Researcher: How does a helical minibinder grip a β-sheet whose exposed aliphatic and aromatic side chains lie among charged residues? It has to cover the greasy surface while leaving the charges either partners or water. The target here is an HTH LytTR-type domain-containing protein from Streptococcus.

Target sequence: MQLDIKTVVKKIAFDILILQKERVSVKLKLEKIKNGDEEVIIRYKKMNSTIEEIVNLTSRQKEKLLAKGEKGNTFLWLDDILYCERVDGLVFAYTKNKVYQIFHSLRDLEASYYRLGYVRCSKSMIVNIYKIHYFNSEPYGRIRATMENKEEIIISRKYANRIRTILQERGQDEE

Starting binder: MTRRERLFRRAILAAFRRFLRAMADFEREQARSGDPASPEERERFQEGQIAEFKQGVREARRRYR

The two are predicted to dock like this:
Amino acid sequence: MQLDIKTVVKKIAFDILILQKERVSVKLKLEKIKNGDEEVIIRYKKMNSTIEEIVNLTSRQKEKLLAKGEKGNTFLWLDDILYCERVDGLVFAYTKNKVYQIFHSLRDLEASYYRLGYVRCSKSMIVNIYKIHYFNSEPYGRIRATMENKEEIIISRKYANRIRTILQERGQDEE
Amino acid sequence: MTRRERLFRRAILAAFRRFLRAMADFEREQARSGDPASPEERERFQEGQIAEFKQGVREARRRYR
């Protein structure tokens, strides 16, 4: 699997903006290379939660789940999943252009991958917040999140305040 | 597990199997076609199949709730 450098750089840029809001002097450096392996280099004086998020994001690119898809059992990259939905004890993961059955519960996904952007958004759904393109308010305190593939999901009132805070701090736009 | 719950789960799995079959059949046809679908046609097909799966789930909920 090859790392999608544009997506990673975009996510890291948001985290750097958070550090700058906290008056931490941080510079973003992009270097185009012709040869060799692509890399992310983090220079830091003190570990903090924002740098930990960048490290987790990079690590998440390498993690996979056992899934059932059109070619049978396969491994599904965590970074390809937009959201998961539980339907009567079955869990389906939605990517940009496919649906897979996975065998994690939503509770397992949250416990294992919360720090990697997997956040419950309703009783039956968990979303990858790094795949939300923008969001809008809905009646009754809900949020309509538009995913990178233009699908819309509803974040229920119970989960909305926390998710709105996360999205606003990461520079996601409200329409 | 009740009979209603069992029927609901069967309907969900049936919808998922139809989705998987449609995707697999599409790729098989593309592999032997002399005139394969454009990227835009492929995307439209994939979006359509995801929508059909979601509709099948909605129908199963309506029928077995």
């Amino acid at each position: 699997m090859q790392l999608d450098i544009k997506t990673v750089v975009k996510k890291i840029a948001f985290d750097i903006l958070i550090l700058q809001k906290e008056r931490v002097s941080v510079k973003l450096k992009l270097e185009k290379i012709k040869n060799g392996d692509e890399e992310v280099i983090i220079r830091y004086k003190k570990m903090n939660s924002t740098i930990e998020e960048i490290v987790n994001l990079t690590s998440r690119q390498k993690e996979k789940l056992l899934a059932k898809g059109e070619k049978g059992n396969t491994f599904l990259w965590l970074d390809d999943i937009l959201y998961c939905e539980r339907v009567d004890g079955l869990v389906f993961a939605y990517t940009k252009n496919k649906v897979y059955q996975i065998f994690h519960s939503l509770r397992d996904l949250e416990a294992s991958y919360y720090r990697l952007g997997y956040v419950r958004c309703s009783k039956s759904m968990i979303v990858n917040i790094y795949k939300i393109h923008y969001f809008n308010s809905e009646p009754y305190g809900r949020i309509r999140a538009t995913m990178e593939n233009k699908e819309e999901i509803i974040i229920s009132r119970k989960y909305a305040n926390r998710i709105r805070t996360i999205l606003q701090e990461r520079g996601q736009d409200e329409e | 597990m009740t009979r209603r719950e069992r029927l609901f789960r069967r309907a969900i799995l049936a919808a998922f199997r139809r989705f998987l079959r449609a995707m697999a059949d599409f790729e098989r046809e593309q592999a032997r076609s002399g005139d394969p679908a454009s990227p835009e046609e492929r995307e439209r097909f994939q979006e359509g199949q995801i929508a059909e799966f979601k509709q099948g789930v909605r129908e199963a909920r309506r029928r077995y709730r």

Modeller: The structures are computer models, and every effect on binding is predicted from them rather than measured. Each mutant is compared with the template, meaning the best design so far. The binder has 65 residues, and all the target residues we discuss have higher numbers.

Researcher: In binder helix 1, Ile12 touches the target's Val87, Leu90 and Phe92. In helix 2, Ile50 meets Tyr94, Asn97, Lys98 and Val99. Does Ile12→Arg with Ile50→Arg compromise recognition?

Modeller: Yes, predicted recognition is severely compromised, and no reliable bound arrangement emerges. Burying charges against largely nonpolar surface is probably costly, though neither change can be singled out.

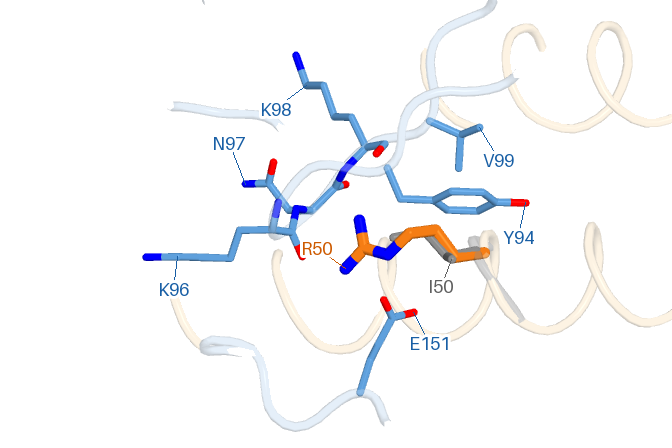
Ile50→Arg overlaid on the template's pose near Tyr94 and Val99, with the old side chain gray, the new one orange and target residues blue. Throughout, dashed lines are the polar contacts of just the one model drawn; the description keeps to bonds found in a majority of the models.

Researcher: Glu47 in helix 2 has no consistent target contact. Is binding preserved in the Glu47→Arg mutant?

Modeller: Preserved and greatly improved, by prediction, so this becomes the template. Arg47 hydrogen-bonds to the target's Asn149 backbone, and binder Met23 gains contact with Lys98. Arginine probably helps by offering a long-reaching donor that glutamate lacks.

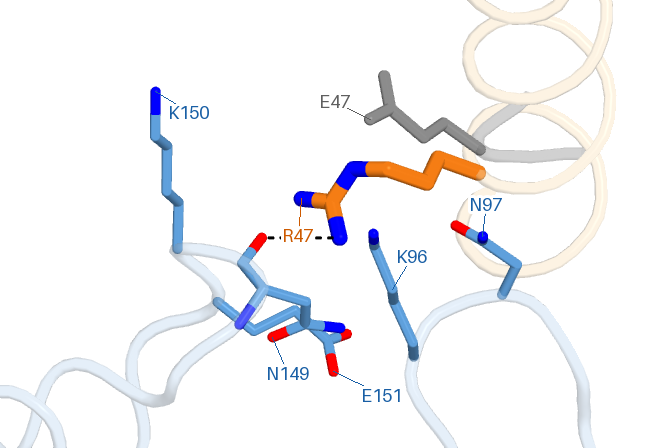
Glu47→Arg beside target Lys96, Asn149 and Glu151.

Researcher: In helix 1, Phe16 lies against target Phe92, Val99, Tyr100 and Gln101, while Ala24 grazes Glu70. Characterise the outcome of Phe16→Thr with Ala24→Arg.

Modeller: Greatly impaired predicted binding, with no dependable placement of the binder. Small, polar threonine probably cannot replace the ring's packing, but Arg24 may also contribute.

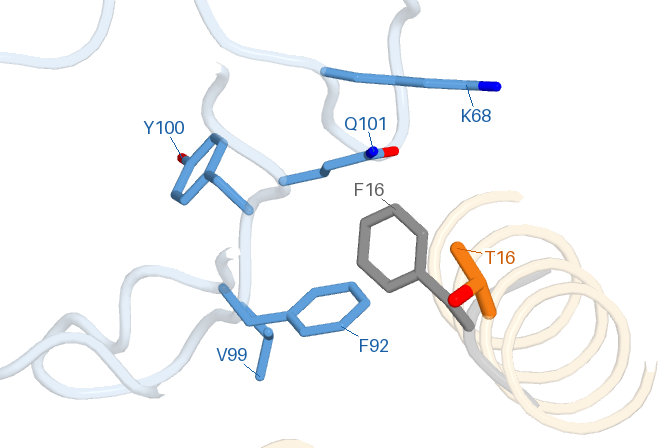
Phe16→Thr overlaid on the template's pose near target Phe92, Val99 and Tyr100.

Researcher: Arg3, early in helix 1, makes no lasting target contact. Does Arg3→Glu compromise recognition?

Modeller: No, predicted recognition is essentially unaffected. Glu3 finds no partner either, which may explain the tolerance. The template keeps Arg3.

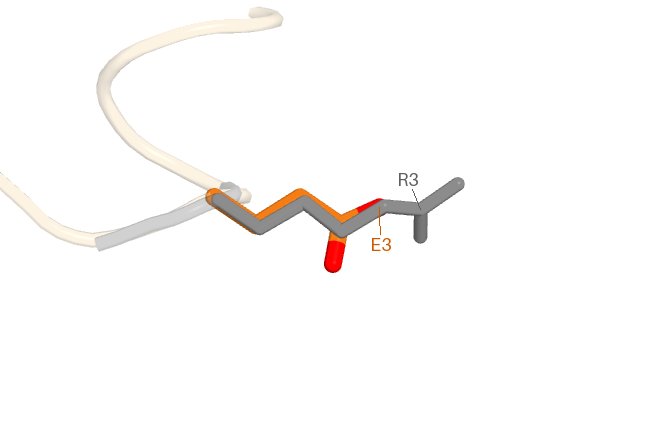
Arg3→Glu, with no target residue close enough to draw.

Researcher: Phe19 in helix 1 rests on target Lys98 and Val99. Is binding preserved with Phe19→Ala?

Modeller: Yes, essentially preserved in the model, and the template stands. Ala19 loses both contacts and Met23 leaves Lys98, but binder Glu43 gains a salt bridge to Lys96 and contact with Asn97, possibly compensating.

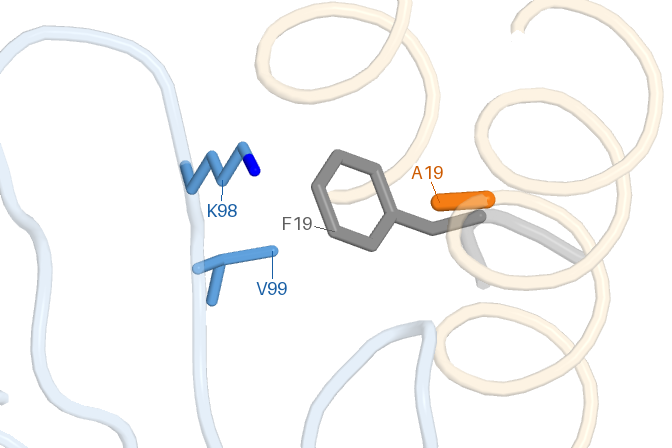
Phe19→Ala beside target Lys98 and Val99.

Researcher: In helix 2, Arg47 bonds to the target's Asn149 backbone, and Phe53 covers Phe92, Tyr94 and Val99. Characterise Arg47→Lys with Phe53→Tyr.

Modeller: Greatly impaired binding is predicted. Lys47 only brushes Asn97 and Asn149, and Tyr53 retains just Tyr94. Binder Ile50 loses Tyr94 and Val57 loses Val87, although Leu20 gains Lys68. Lysine's shorter reach, a hydroxyl in a nonpolar patch, or both could be responsible.

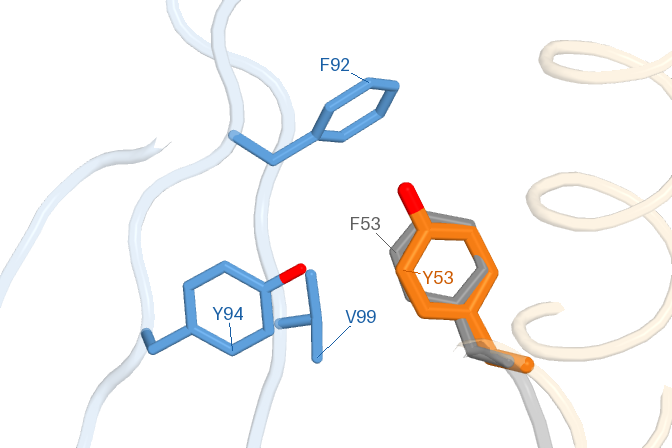
Phe53→Tyr beside target Phe92, Tyr94 and Val99.

Researcher: Gln46 in helix 2 touches target Asn97, and Phe53 covers that same patch. Does Gln46→Ser with Phe53→Met compromise recognition?

Modeller: Yes, severely, according to the prediction. Ser46 still touches Asn97, while Met53 keeps Phe92 and Val99 but loses Tyr94. Arg47's hydrogen bond and Met23's contacts also disappear. The missing ring may unsettle the interface, though its effect is not isolated.

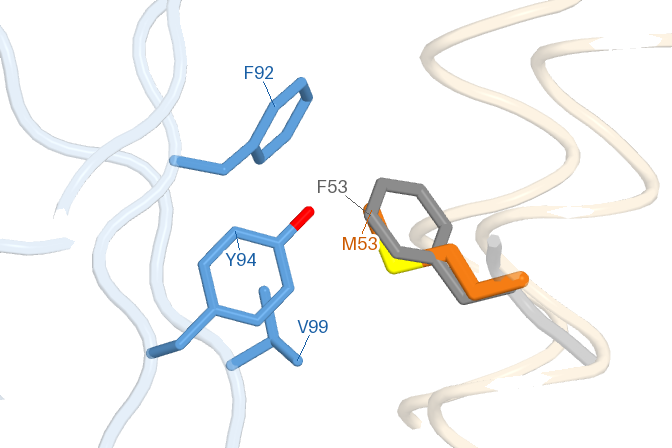
Phe53→Met beside target Phe92, Tyr94 and Val99.

Researcher: Arg62 in helix 2 has no regular target partner. Is binding preserved with Arg62→Glu?

Modeller: Yes, predicted binding is essentially preserved, presumably because Glu62 also stays out of the interface. The template is unchanged.

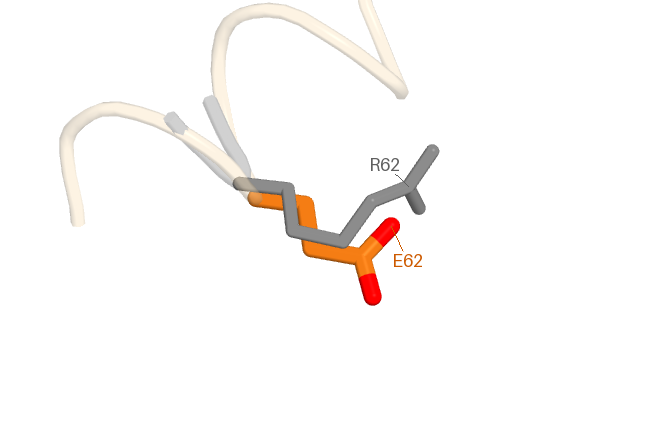
Arg62→Glu, with no target residue near enough to show.

Researcher: Arg9 in helix 1 forms a salt bridge with target Asp88 and hydrogen-bonds to its backbone. Ile50 touches Tyr94, Asn97, Lys98 and Val99. Characterise Arg9→Ala with Ile50→Val.

Modeller: Impaired binding is expected. Ala9 merely skims Asp88 and Leu90, and Val50 loses Asn97. Losing the charge pair and hydrogen bond seems the larger cost, but this mutant alone cannot establish that.

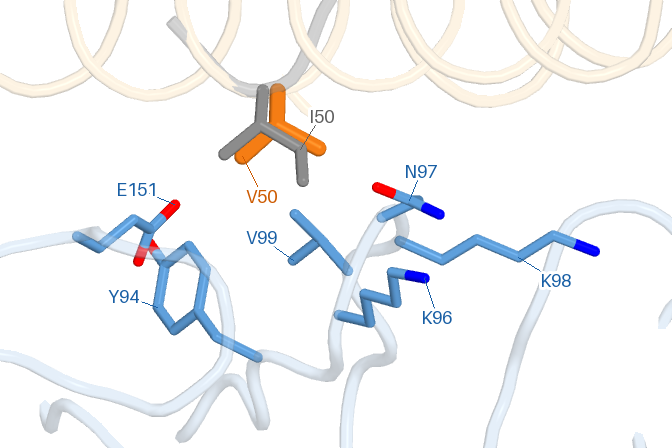
Ile50→Val beside target Tyr94, Asn97, Lys98 and Val99.

Researcher: Glu27 in helix 1 sits near the target's Glu70, another negative charge. Does Glu27→Val compromise recognition?

Modeller: Yes, modelled recognition falls sharply. Val27 hardly reaches Glu70, and binder Phe16 gains Lys68. Removing a repulsion might be expected to help, and these contacts don't explain the loss.

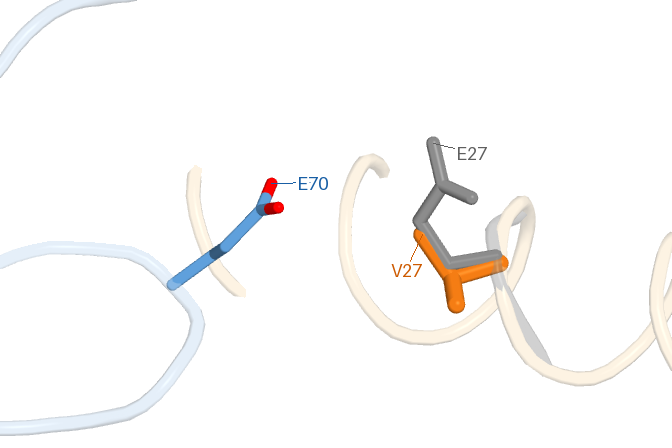
Glu27→Val beside target Glu70.

Researcher: Phe19 touches target Lys98 and Val99, while Arg62 lacks a partner. Is binding preserved with Phe19→Tyr and Arg62→Glu together?

Modeller: Preserved and improved in the prediction, and both changes enter the template. Tyr19 gives up Lys98 but rests on Val99 and hydrogen-bonds to its backbone. Binder Leu20 gains Lys68. Glu62 remains unengaged and was neutral alone, so the new hydroxyl probably supplies the benefit.

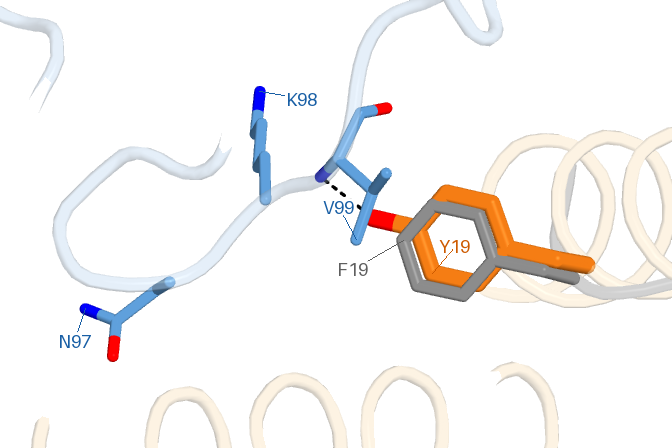
Phe19→Tyr beside target Asn97, Lys98 and Val99.

Researcher: Arg61 in helix 2 forms a salt bridge with target Glu85. Characterise Arg61→His.

Modeller: Essentially unchanged predicted binding, so Arg61 stays. His61 loses the bridge and just grazes Val87. That charge pair may be worth little because water competes for it.

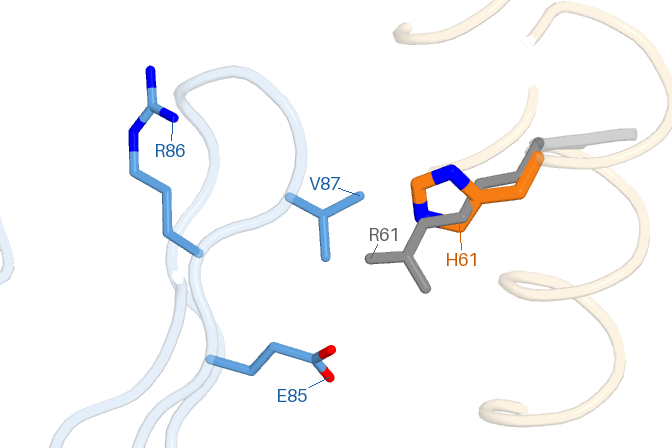
Arg61→His beside target Glu85, Arg86 and Val87.

Researcher: Arg9 holds target Asp88 and touches Leu90, while Phe16 meets Phe92, Val99, Tyr100 and Gln101. Does Arg9→Lys with Phe16→Leu compromise recognition?

Modeller: Yes, computed recognition is compromised. Lys9 keeps only Leu90, and Leu16 only Phe92 and Gln101. Charge and hydrophobicity are conserved, so shape probably matters at one or both positions.

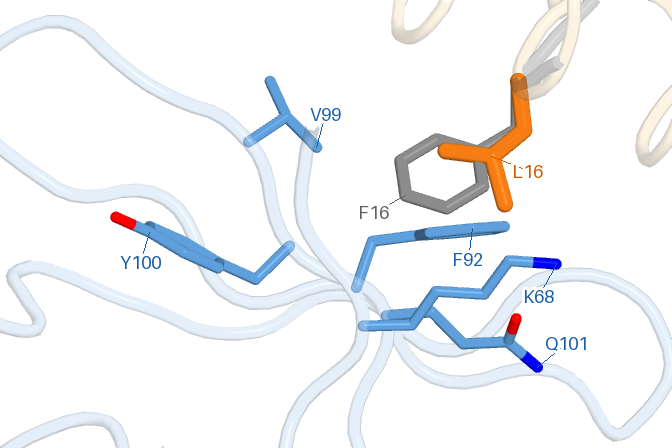
Phe16→Leu beside target Phe92, Val99, Tyr100 and Gln101.

Researcher: Ile50 still touches target Tyr94, Asn97, Lys98 and Val99. Is binding preserved with Ile50→Val alone?

Modeller: Yes, essentially preserved by prediction, and Ile50 stays. Val50 keeps Tyr94 and Lys98, which apparently suffices. This points to Arg9→Ala as the costly change in the earlier pair, although the template differed.

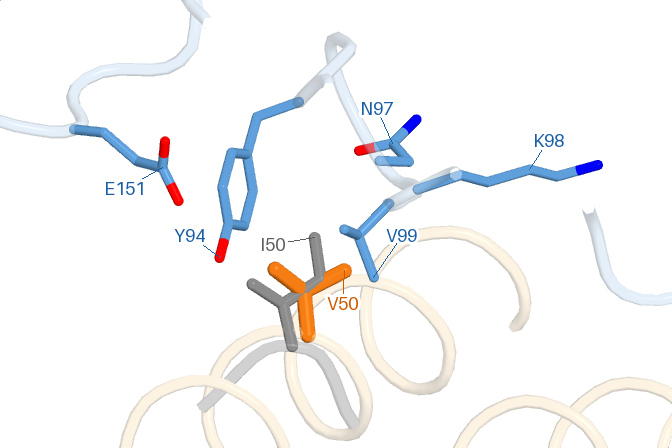
Ile50→Val near target Tyr94, Lys98 and Val99.

Researcher: Phe16 has those four target partners, Phe92 and Val99 through Gln101, and Gln46 touches Asn97. Characterise Phe16→Leu with Gln46→Ser.

Modeller: Impaired binding is predicted. Leu16 again loses Val99 and Tyr100, whereas Ser46 keeps Asn97. That suggests the broad ring matters, though neither change appears alone.

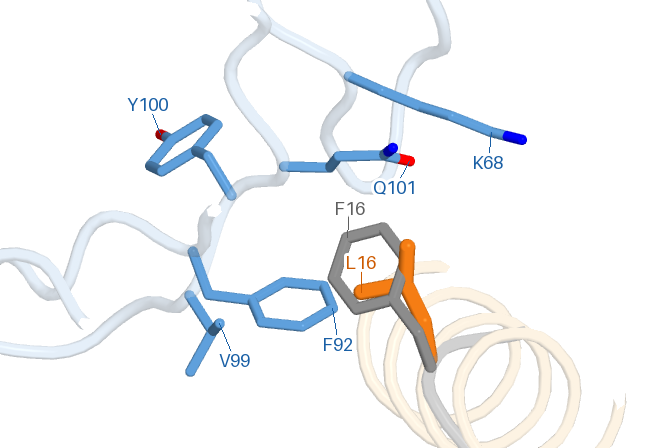
Phe16→Leu near target Lys68, Phe92, Val99 and Tyr100.

Researcher: Met23 in helix 1 lies against target Glu70 and Lys98. Does Met23→Ile compromise recognition?

Modeller: No, predicted recognition is about the same, and Met23 stays. Ile23 keeps Glu70 but loses Lys98, and binder Leu20 loses Lys68, so those contacts seem dispensable.

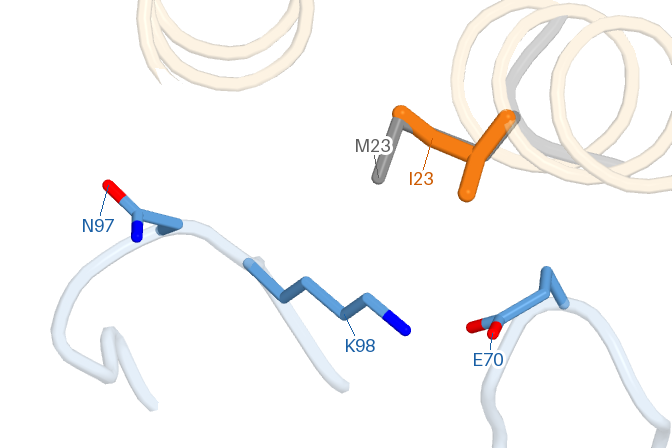
Met23→Ile beside target Glu70, Asn97 and Lys98.

Researcher: Which design ranks best overall?

Modeller: The one carrying Glu47→Arg, Phe19→Tyr and Arg62→Glu, predicted to bind far better than the start. In its confidently modelled interface, Arg47 touches target Asn149 but hydrogen-bonds to the Lys96 backbone, so its exact partner varies between models.

Final sequence: MTRRERLFRRAILAAFRRYLRAMADFEREQARSGDPASPEERERFQRGQIAEFKQGVREARERYR

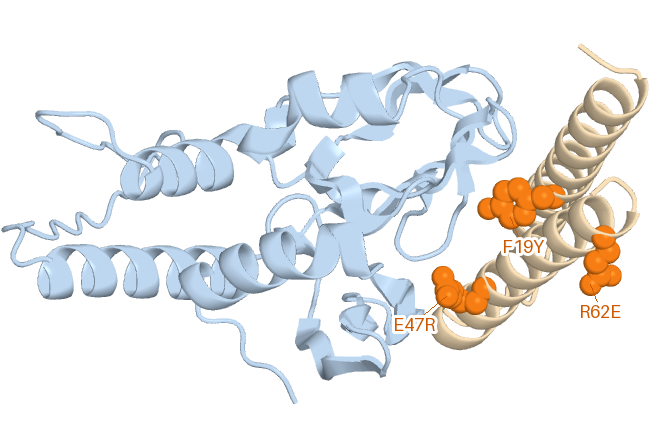
The final complex, with the target pale blue, the binder pale orange and side chains that differ from the start as orange spheres.

Researcher: What does this target want from a binder?

Modeller: The predictions favor a nonpolar core of binder Ile12, Phe16, Phe53 and isoleucine or valine at 50, covering the sheet around target Phe92, Tyr94 and Val99. Around it they favor donors that reach the target's backbone: Arg9 at Asp88, where it also pairs charges, Tyr19 at Val99, and Arg47 at Lys96 or Asn149.

They argue against charging the core, replacing its phenylalanines or swapping those arginines for lysine, though that evidence comes from paired changes. They also favor glutamate over valine at binder position 27, for unclear reasons. Positions 3, 23, 61 and 62 tolerate the changes tried.